Scientist: The target is a DUF4352 domain-containing protein from Carnobacterium, and the site is mostly loops, with some strand and helix.

Its sequence is: MKKYLWLLILCLVLVSTGCSSNNKKDDTGESRKTDHFSIEVEKVVSEPALKDDQLITLTFNVANSGKTDFAIGASDFYLKDSQDNKYKINGNHPNFGDDVKKGTSLKGEGFYQLPENETAFTVVYQPFKTVEAEWFIVLPKK

The starting binder is this nanobody: QVQLVESGGGLVQVGGSLRLSCVVSGSIFSISTAGWYRQAPGKRREMVADIKSDGSTKYAGSVKGRFTISRDNAKKTSYLQMNNVKPEDTGVYYCRLKAKGDYWGQGTQVTVSS

Predicted structure:
């Protein structure tokens, strides 16, 4: 009886690990609560750029659910690839940035540049020392 | 496309002076607010100074009386004159151009040494 229980447990573990998937869920359209804001990554657009790069345009919906007016902009986010390389804003494009009064919201765009071969990345909100939110983004198939 | 290129960063002794420049490619400069921000390691990016298209200026309290922002619309350039620098002025300095969009340079390092 005990050795059959061990065999059944081992088989269940092997079956579970064999069914594992490496595909992460695309978080486009999902909201995250942060210290001052509820933030949604509403939309992702990729366009070809120079030197085997792509231009990523992210559309953010930002609601100030906090107690004070607080600033936010595209420069408070970075993209991270699977090797943890960080990609800050592309400052040559019309990135969003503004103060958001408590109880109000805004929609803004941020512009980032990645290598052309990246098909997924993490959007990281880090306005100061602490990462406050992350979204895993999977680019649409071409 | 709008490009912002900072220059003039480097090593400066305590009490010394340094002048930063930001050259902007694009006609949008003349109608924009030009600014300088800085970020020290482990700190958030903070405003240092801005100058509106009409020439009016604003300064962070920590730099008032020591730093002067100016602009030359013909050269599409903003300047930050840093005088009597202190160790706490060490950081990466970014030029910013605010109009319809919010444009940033890549930054220039300023290091104040004793």
């Amino acid at each position: 009886m005990k050795k059959y229980l061990w065999l059944l447990i081992l088989c269940l573990v092997l079956v579970s690990t064999g069914c594992s998937s490496n595909n992460k869920k695309d978080d486009t359209g999902e909201s995250r609560k942060t210290d001052h804001f509820s933030i949604e990554v509403e939309k992702v657009v990729s366009e070809p750029a120079l030197k085997d790069d792509q231009l990523i345009t992210l559309t953010f919906n930002v609601a100030n659910s906090g107690k004070t007016d607080f600033a936010i902009g595209a420069s408070d986010f970075y993209l991270k690839d699977s090797q943890d390389n960080k990609y800050k804003i592309n400052g040559n494009h019309p990135n969003f940035g503004d103060d958001v009064k408590k109880g109000t919201s805004l929609k803004g765009e941020g512009f980032y540049q990645l290598p052309e071969n990246e098909t997924a990345f993490t959007v990281v909100y880090q306005p100061f020392k602490t990462v406050e939110a992350e979204w895993f983004i999977v680019l649409p198939k071409k | 496309q709008v490009q912002l290129v900072e220059s003039g960063g480097g090593l400066v002794q305590v009490g010394g002076s340094l002048r930063l420049s930001c050259v902007v490619s694009g006609s949008i400069f003349s109608i924009s607010t030009a600014g300088w921000y800085r970020q020290a390691p482990g700190k958030r990016r903070e405003m240092v100074a801005d100058i509106k298209s009409d020439g009016s200026t604003k300064y962070a309290g920590s730099v008032k009386g020591r730093f002067t922002i100016s602009r030359d619309n013909a050269k599409k350039t903003s300047y930050l004159q840093m005088n009597n620098v202190k160790p706490e002025d060490t950081g990466v300095y970014y030029c910013r151009l605010k109009a319809k969009g919010d444009y940033w340079g890549q930054g220039t390092q300023v290091t104040v040494s004793s």

Numbering each chain sequentially, how do they meet?

Colleague: Every structure and binding effect here is computed, not measured. The binder's CDR3 and adjoining framework lie along target residues Ile89 to Gly97. Binder Asp102 and Trp104 form backbone hydrogen bonds with target Asn95 and Gly91, with Tyr103 packed between them, and binder Lys98 hydrogen-bonds to the backbone of target Gly97. The binder's first three residues meet target Asn92 and His93, and its Arg44 rests on target Phe128.

Scientist: The first design is A34V, at a CDR1 alanine with no stable target contact. How does predicted affinity change?

Colleague: It falls sharply, and no reliable bound arrangement emerges. Valine's extra bulk might disturb this version of the binder, but the contacts offer no explanation.

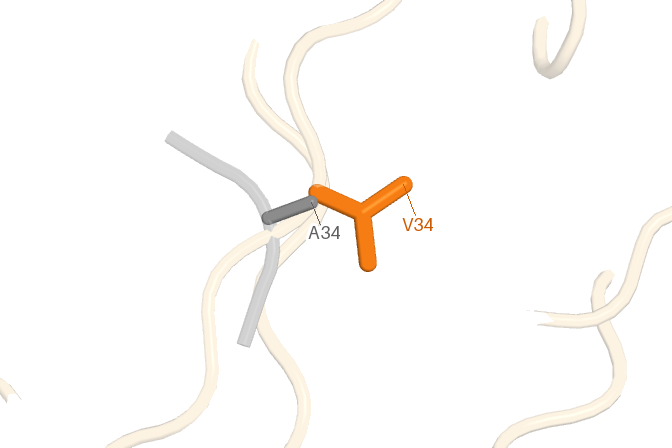
A34V, with the old side chain gray and the new one orange; target residues, blue in close-ups, are too distant to appear here. Dashes in these pictures mark polar contacts in a single prediction; the text goes by what most predictions agree on, which may be fewer bonds.

Scientist: Binder Ile31, also in CDR1, has no lasting contact either. True or false: I31L would favor binding relative to the starting design.

Colleague: False; predicted binding is about the same. Leucine also stays off the target, so swapping these similar hydrophobic side chains probably matters little. The starting design stays.

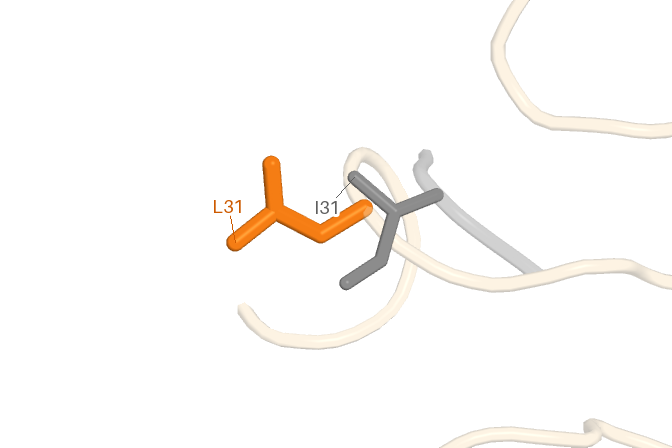
I31L, with no target residue near enough to draw.

Scientist: In CDR3, Tyr103 lies against target Asn92, His93 and Pro94. Does the Y103L design lose affinity?

Colleague: Yes, much of its predicted affinity is lost, and it has no dependable placement. A flat aromatic ring often suits proline and histidine surfaces, and branched leucine probably cannot cover them as well.

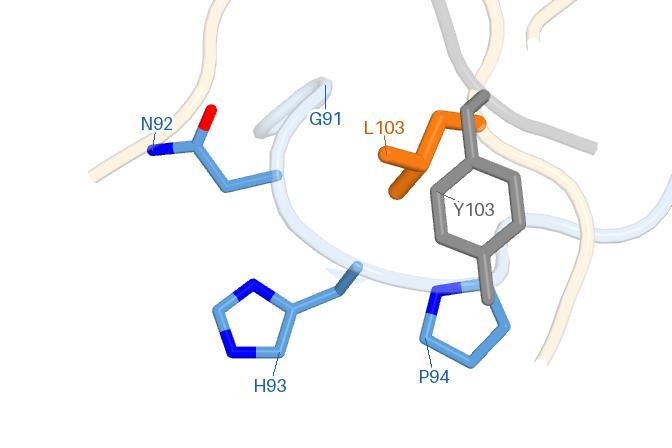
Y103L beside target Gly91, Asn92, His93 and Pro94.

Scientist: Arg96, in the binder's CDR3, keeps no regular contact with the target. With R96K, does the binder become less sticky?

Colleague: No, it is predicted to become stickier, making this the best design so far. Lysine retains the positive charge and likewise forms no stable contact, so any benefit is probably indirect, perhaps through the shape of CDR3.

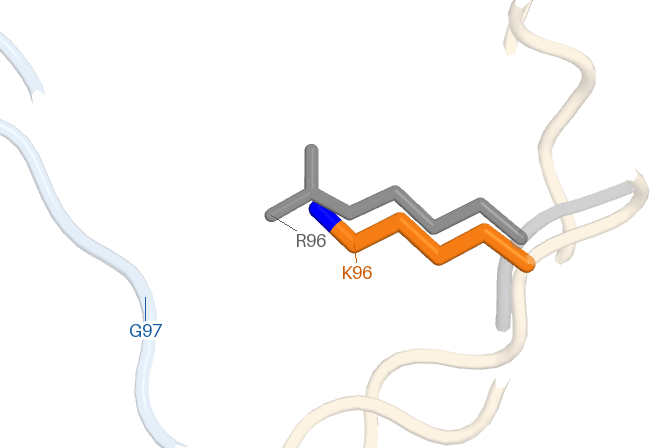
R96K near target Gly97.

Scientist: On that background comes K98H/G101E/D102N/Y103L, all in CDR3. Lys98 grazes target Gly97, Gly101 brushes target Pro94 and Asn95, Asp102 has its backbone bond to target Asn95, and Tyr103 covers target Asn92 to Pro94. What happens to predicted affinity?

Colleague: It drops steeply, with no trustworthy pose. Y103L is damaging alone in the starting design and may contribute, as may losing glycine's flexibility, but the substitutions cannot be separated here.

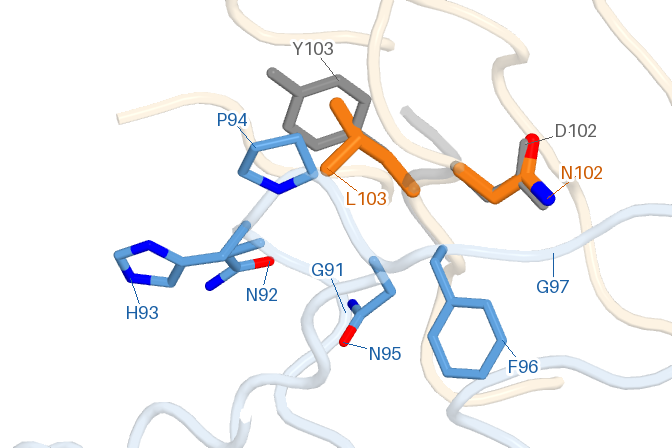
Y103L and D102N laid onto the earlier design's pose, with target Gly91 through Gly97.

Scientist: Binder Asp102 holds target Asn95 through its backbone. True or false: D102A would favor binding over the best design so far.

Colleague: False; it is predicted to disfavor binding strongly, and the binder cannot be placed with confidence. Alanine has the same backbone groups, so the side chain seems to matter in a way that bond doesn't reveal.

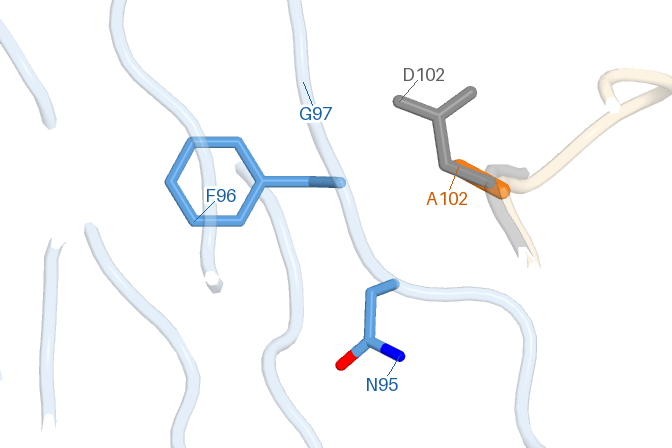
D102A laid onto the earlier design's pose, with target Asn95, Phe96 and Gly97.

Scientist: D102T replaces that same aspartate, the partner of target Asn95, with threonine. Does this design lose affinity?

Colleague: Yes, the predicted loss is large, and no convincing complex forms. A small, neutral, polar side chain apparently cannot stand in for aspartate.

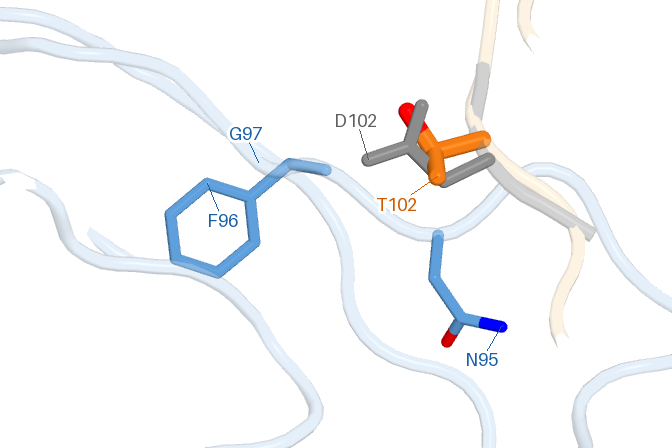
D102T beside target Asn95, Phe96 and Gly97.

Scientist: With D102I, isoleucine takes the aspartate's place opposite target Asn95. Does the binder become less sticky?

Colleague: No, it is predicted to be about equally sticky. Ile102 keeps the backbone bond and adds packing against target Gly97. Glycine leaves its backbone exposed, and covering it may offset whatever aspartate provides. The R96K design remains the best so far.

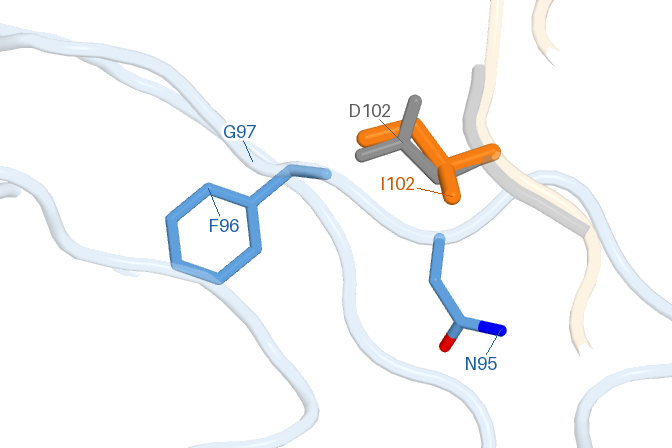
D102I beside target Asn95, Phe96 and Gly97.

Scientist: A34V/K96R/A99F/K100Q changes one CDR1 and three CDR3 residues, none in steady contact with the target. Describe the change in predicted affinity.

Colleague: It falls a long way, leaving no reliable pose. The design undoes the helpful R96K and includes A34V, harmful alone at the start, but no single substitution can be blamed.

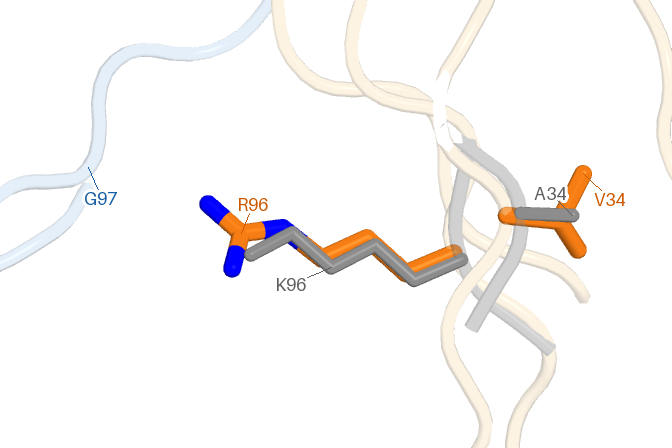
K96R and A34V laid onto the earlier design's pose, with target Gly97.

Scientist: Back to binder Tyr103, lying on target Asn92, His93 and Pro94. True or false: Y103S would favor binding.

Colleague: False; predicted binding is far weaker, and the placement is uncertain. Serine offers a hydroxyl and leucine offers hydrophobic bulk, yet neither replaces tyrosine, which suggests that the broad ring is what counts.

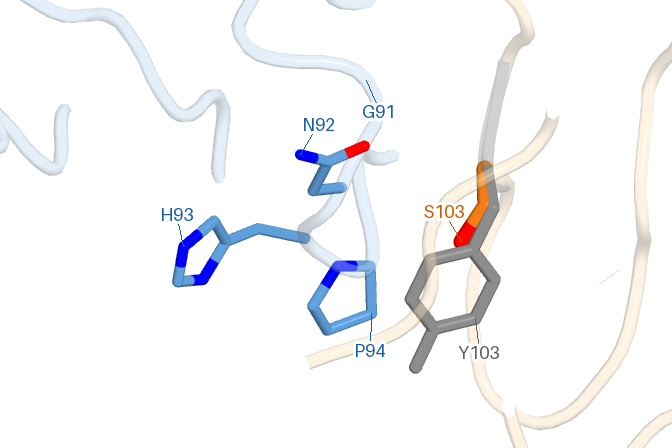
Y103S laid onto the earlier design's pose, with target Gly91 through Pro94.

Scientist: S32A/A34V/K96R/D102I spans CDR1 and CDR3. Of the old residues, only Asp102 consistently meets the target, at Asn95. Does this design lose affinity?

Colleague: No, it gains predicted affinity and becomes the best design so far. Ile102 keeps the backbone bond and rests on target Gly97, while Ala32, Val34 and Arg96 make no stable contact. Elsewhere, framework Arg44 gains a salt bridge with target Asp76, a charge pairing that may help. No substitution earns the credit alone, and the presence of A34V suggests that its effect depends on the surrounding sequence.

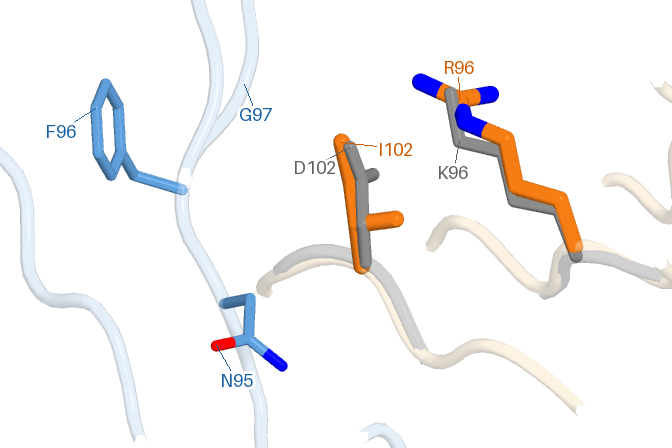
D102I and K96R with target Asn95, Phe96 and Gly97.

Scientist: From there comes K100H/G101D/I102L/Y103D in CDR3. Lys100 has no steady partner, Gly101 skims target Pro94 and Asn95, Ile102 meets target Asn95 and Gly97, and Tyr103 covers target Asn92 to Pro94. Is the binder less sticky?

Colleague: Yes, it is predicted to be far less sticky, with no credible bound arrangement. Losing the ring is a plausible cause, given the other Tyr103 substitutions, though the accompanying changes may also hurt.

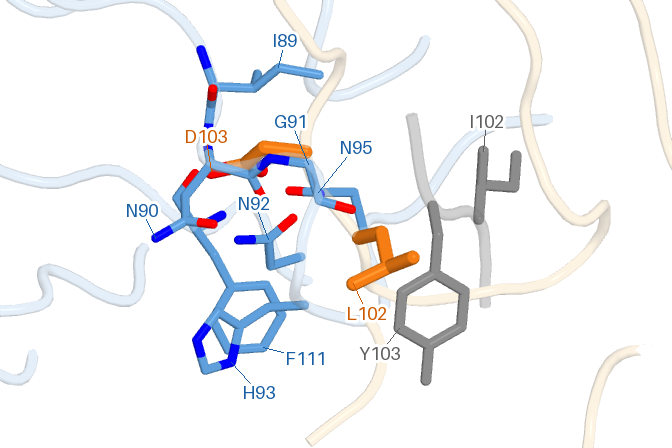
I102L and Y103D laid onto the earlier design's pose, with target Ile89 through His93, Asn95 and Phe111.

Scientist: K100R alone changes that CDR3 lysine, which has no lasting hold on the target. How does predicted affinity respond?

Colleague: It falls sharply, and the pose becomes unreliable. The charge is conserved, and the contacts don't explain the loss.

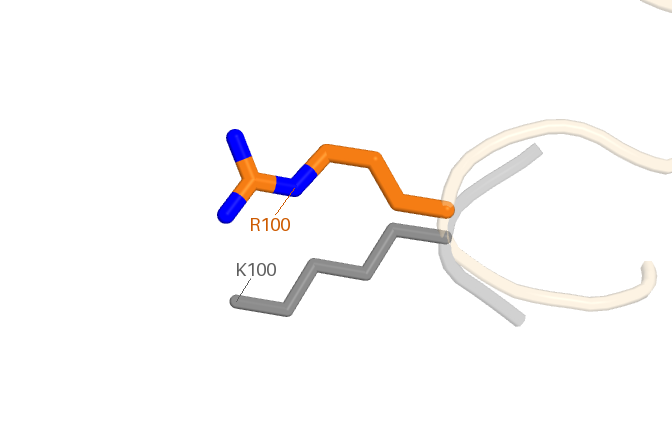
K100R, with no target residue near enough to draw.

Scientist: Its neighbor Ala99 also lacks a stable target contact. True or false: A99H would favor binding over the best design so far.

Colleague: True; predicted binding improves, and A99H is carried forward. His99 has no steady contact itself, but framework Arg45 now sits against target Ser75. The larger side chain may shift CDR3 and thereby how the binder settles.

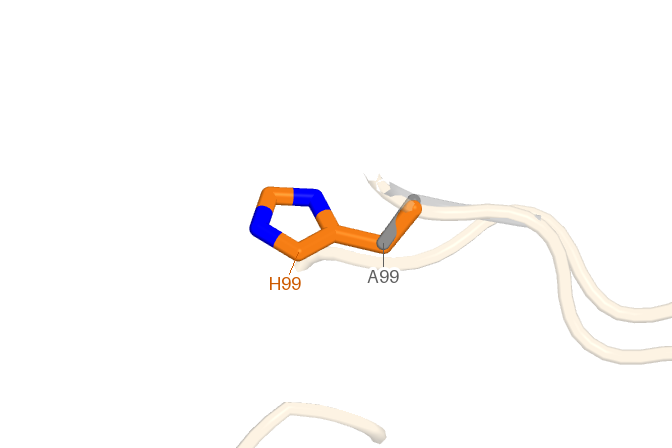
A99H, with no target residue close enough to appear.

Scientist: Binder Ile102 has a backbone bond to target Asn95 and leans on target Gly97. Does the I102T design lose affinity?

Colleague: Yes, the predicted loss is large. Thr102 keeps the bond, but the Gly97 packing goes, as does the contact between binder Arg45 and target Ser75. Threonine branches like isoleucine but is probably too short and polar to cover the glycine.

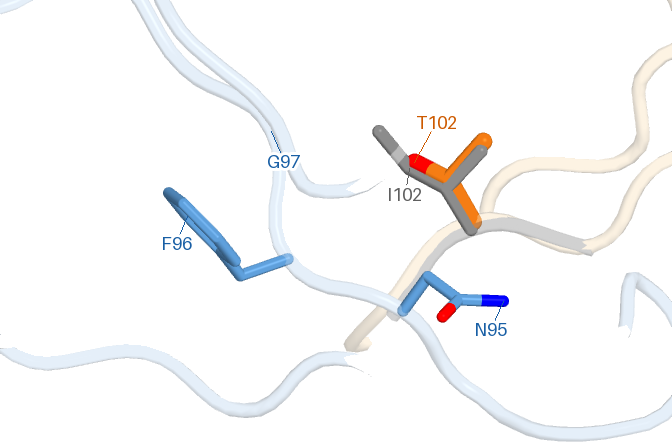
I102T beside target Asn95, Phe96 and Gly97.

Scientist: Which design is best overall?

Colleague: The one carrying S32A/A34V/A99H/D102I, with position 96 back to arginine. It is predicted to bind far better than the start, and its modelled interface is confident.

Its sequence is: QVQLVESGGGLVQVGGSLRLSCVVSGSIFSIATVGWYRQAPGKRREMVADIKSDGSTKYAGSVKGRFTISRDNAKKTSYLQMNNVKPEDTGVYYCRLKHKGIYWGQGTQVTVSS

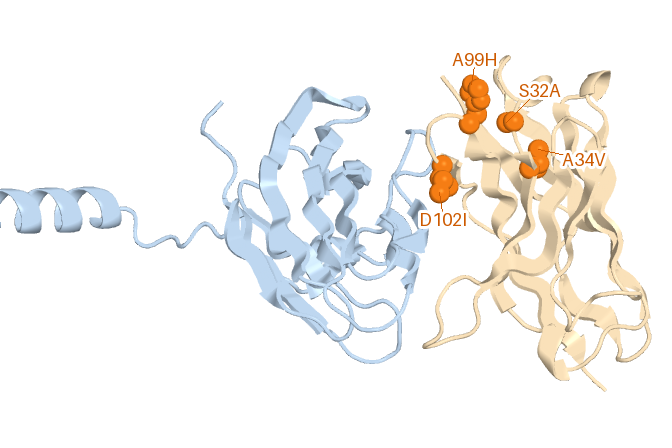
The whole final complex, with the target pale blue, the binder pale orange and the side chains that differ from the start as orange spheres.

Scientist: What does this target want from a binder?

Colleague: The predictions favor backbone pairing along the target's loop, from binder position 102 to Asn95 and from binder Trp104 to Gly91, with the tryptophan also resting on target Ile89. Between them, they favor tyrosine's ring at 103 over target Asn92, His93 and Pro94. At 102, isoleucine reaches target Gly97, although aspartate does about as well in a direct comparison.

The framework supplies a second patch. Binder Arg44 pairs its positive charge with target Asp76, hydrogen-bonds to the backbone of target Ala71 and lies on target Phe128. Binder Arg45 meets target Ser75, and binder Gly42 forms a backbone bond with target Lys129. These binder residues and Trp104 are never varied, so their importance is inferred from contacts.

The predictions disfavor leucine or serine at 103, alanine or threonine at 102, and arginine at 100. They favor histidine at 99, and accept valine at 34 in only one of the combinations tried, so positions without target contacts need judging in their full sequence context.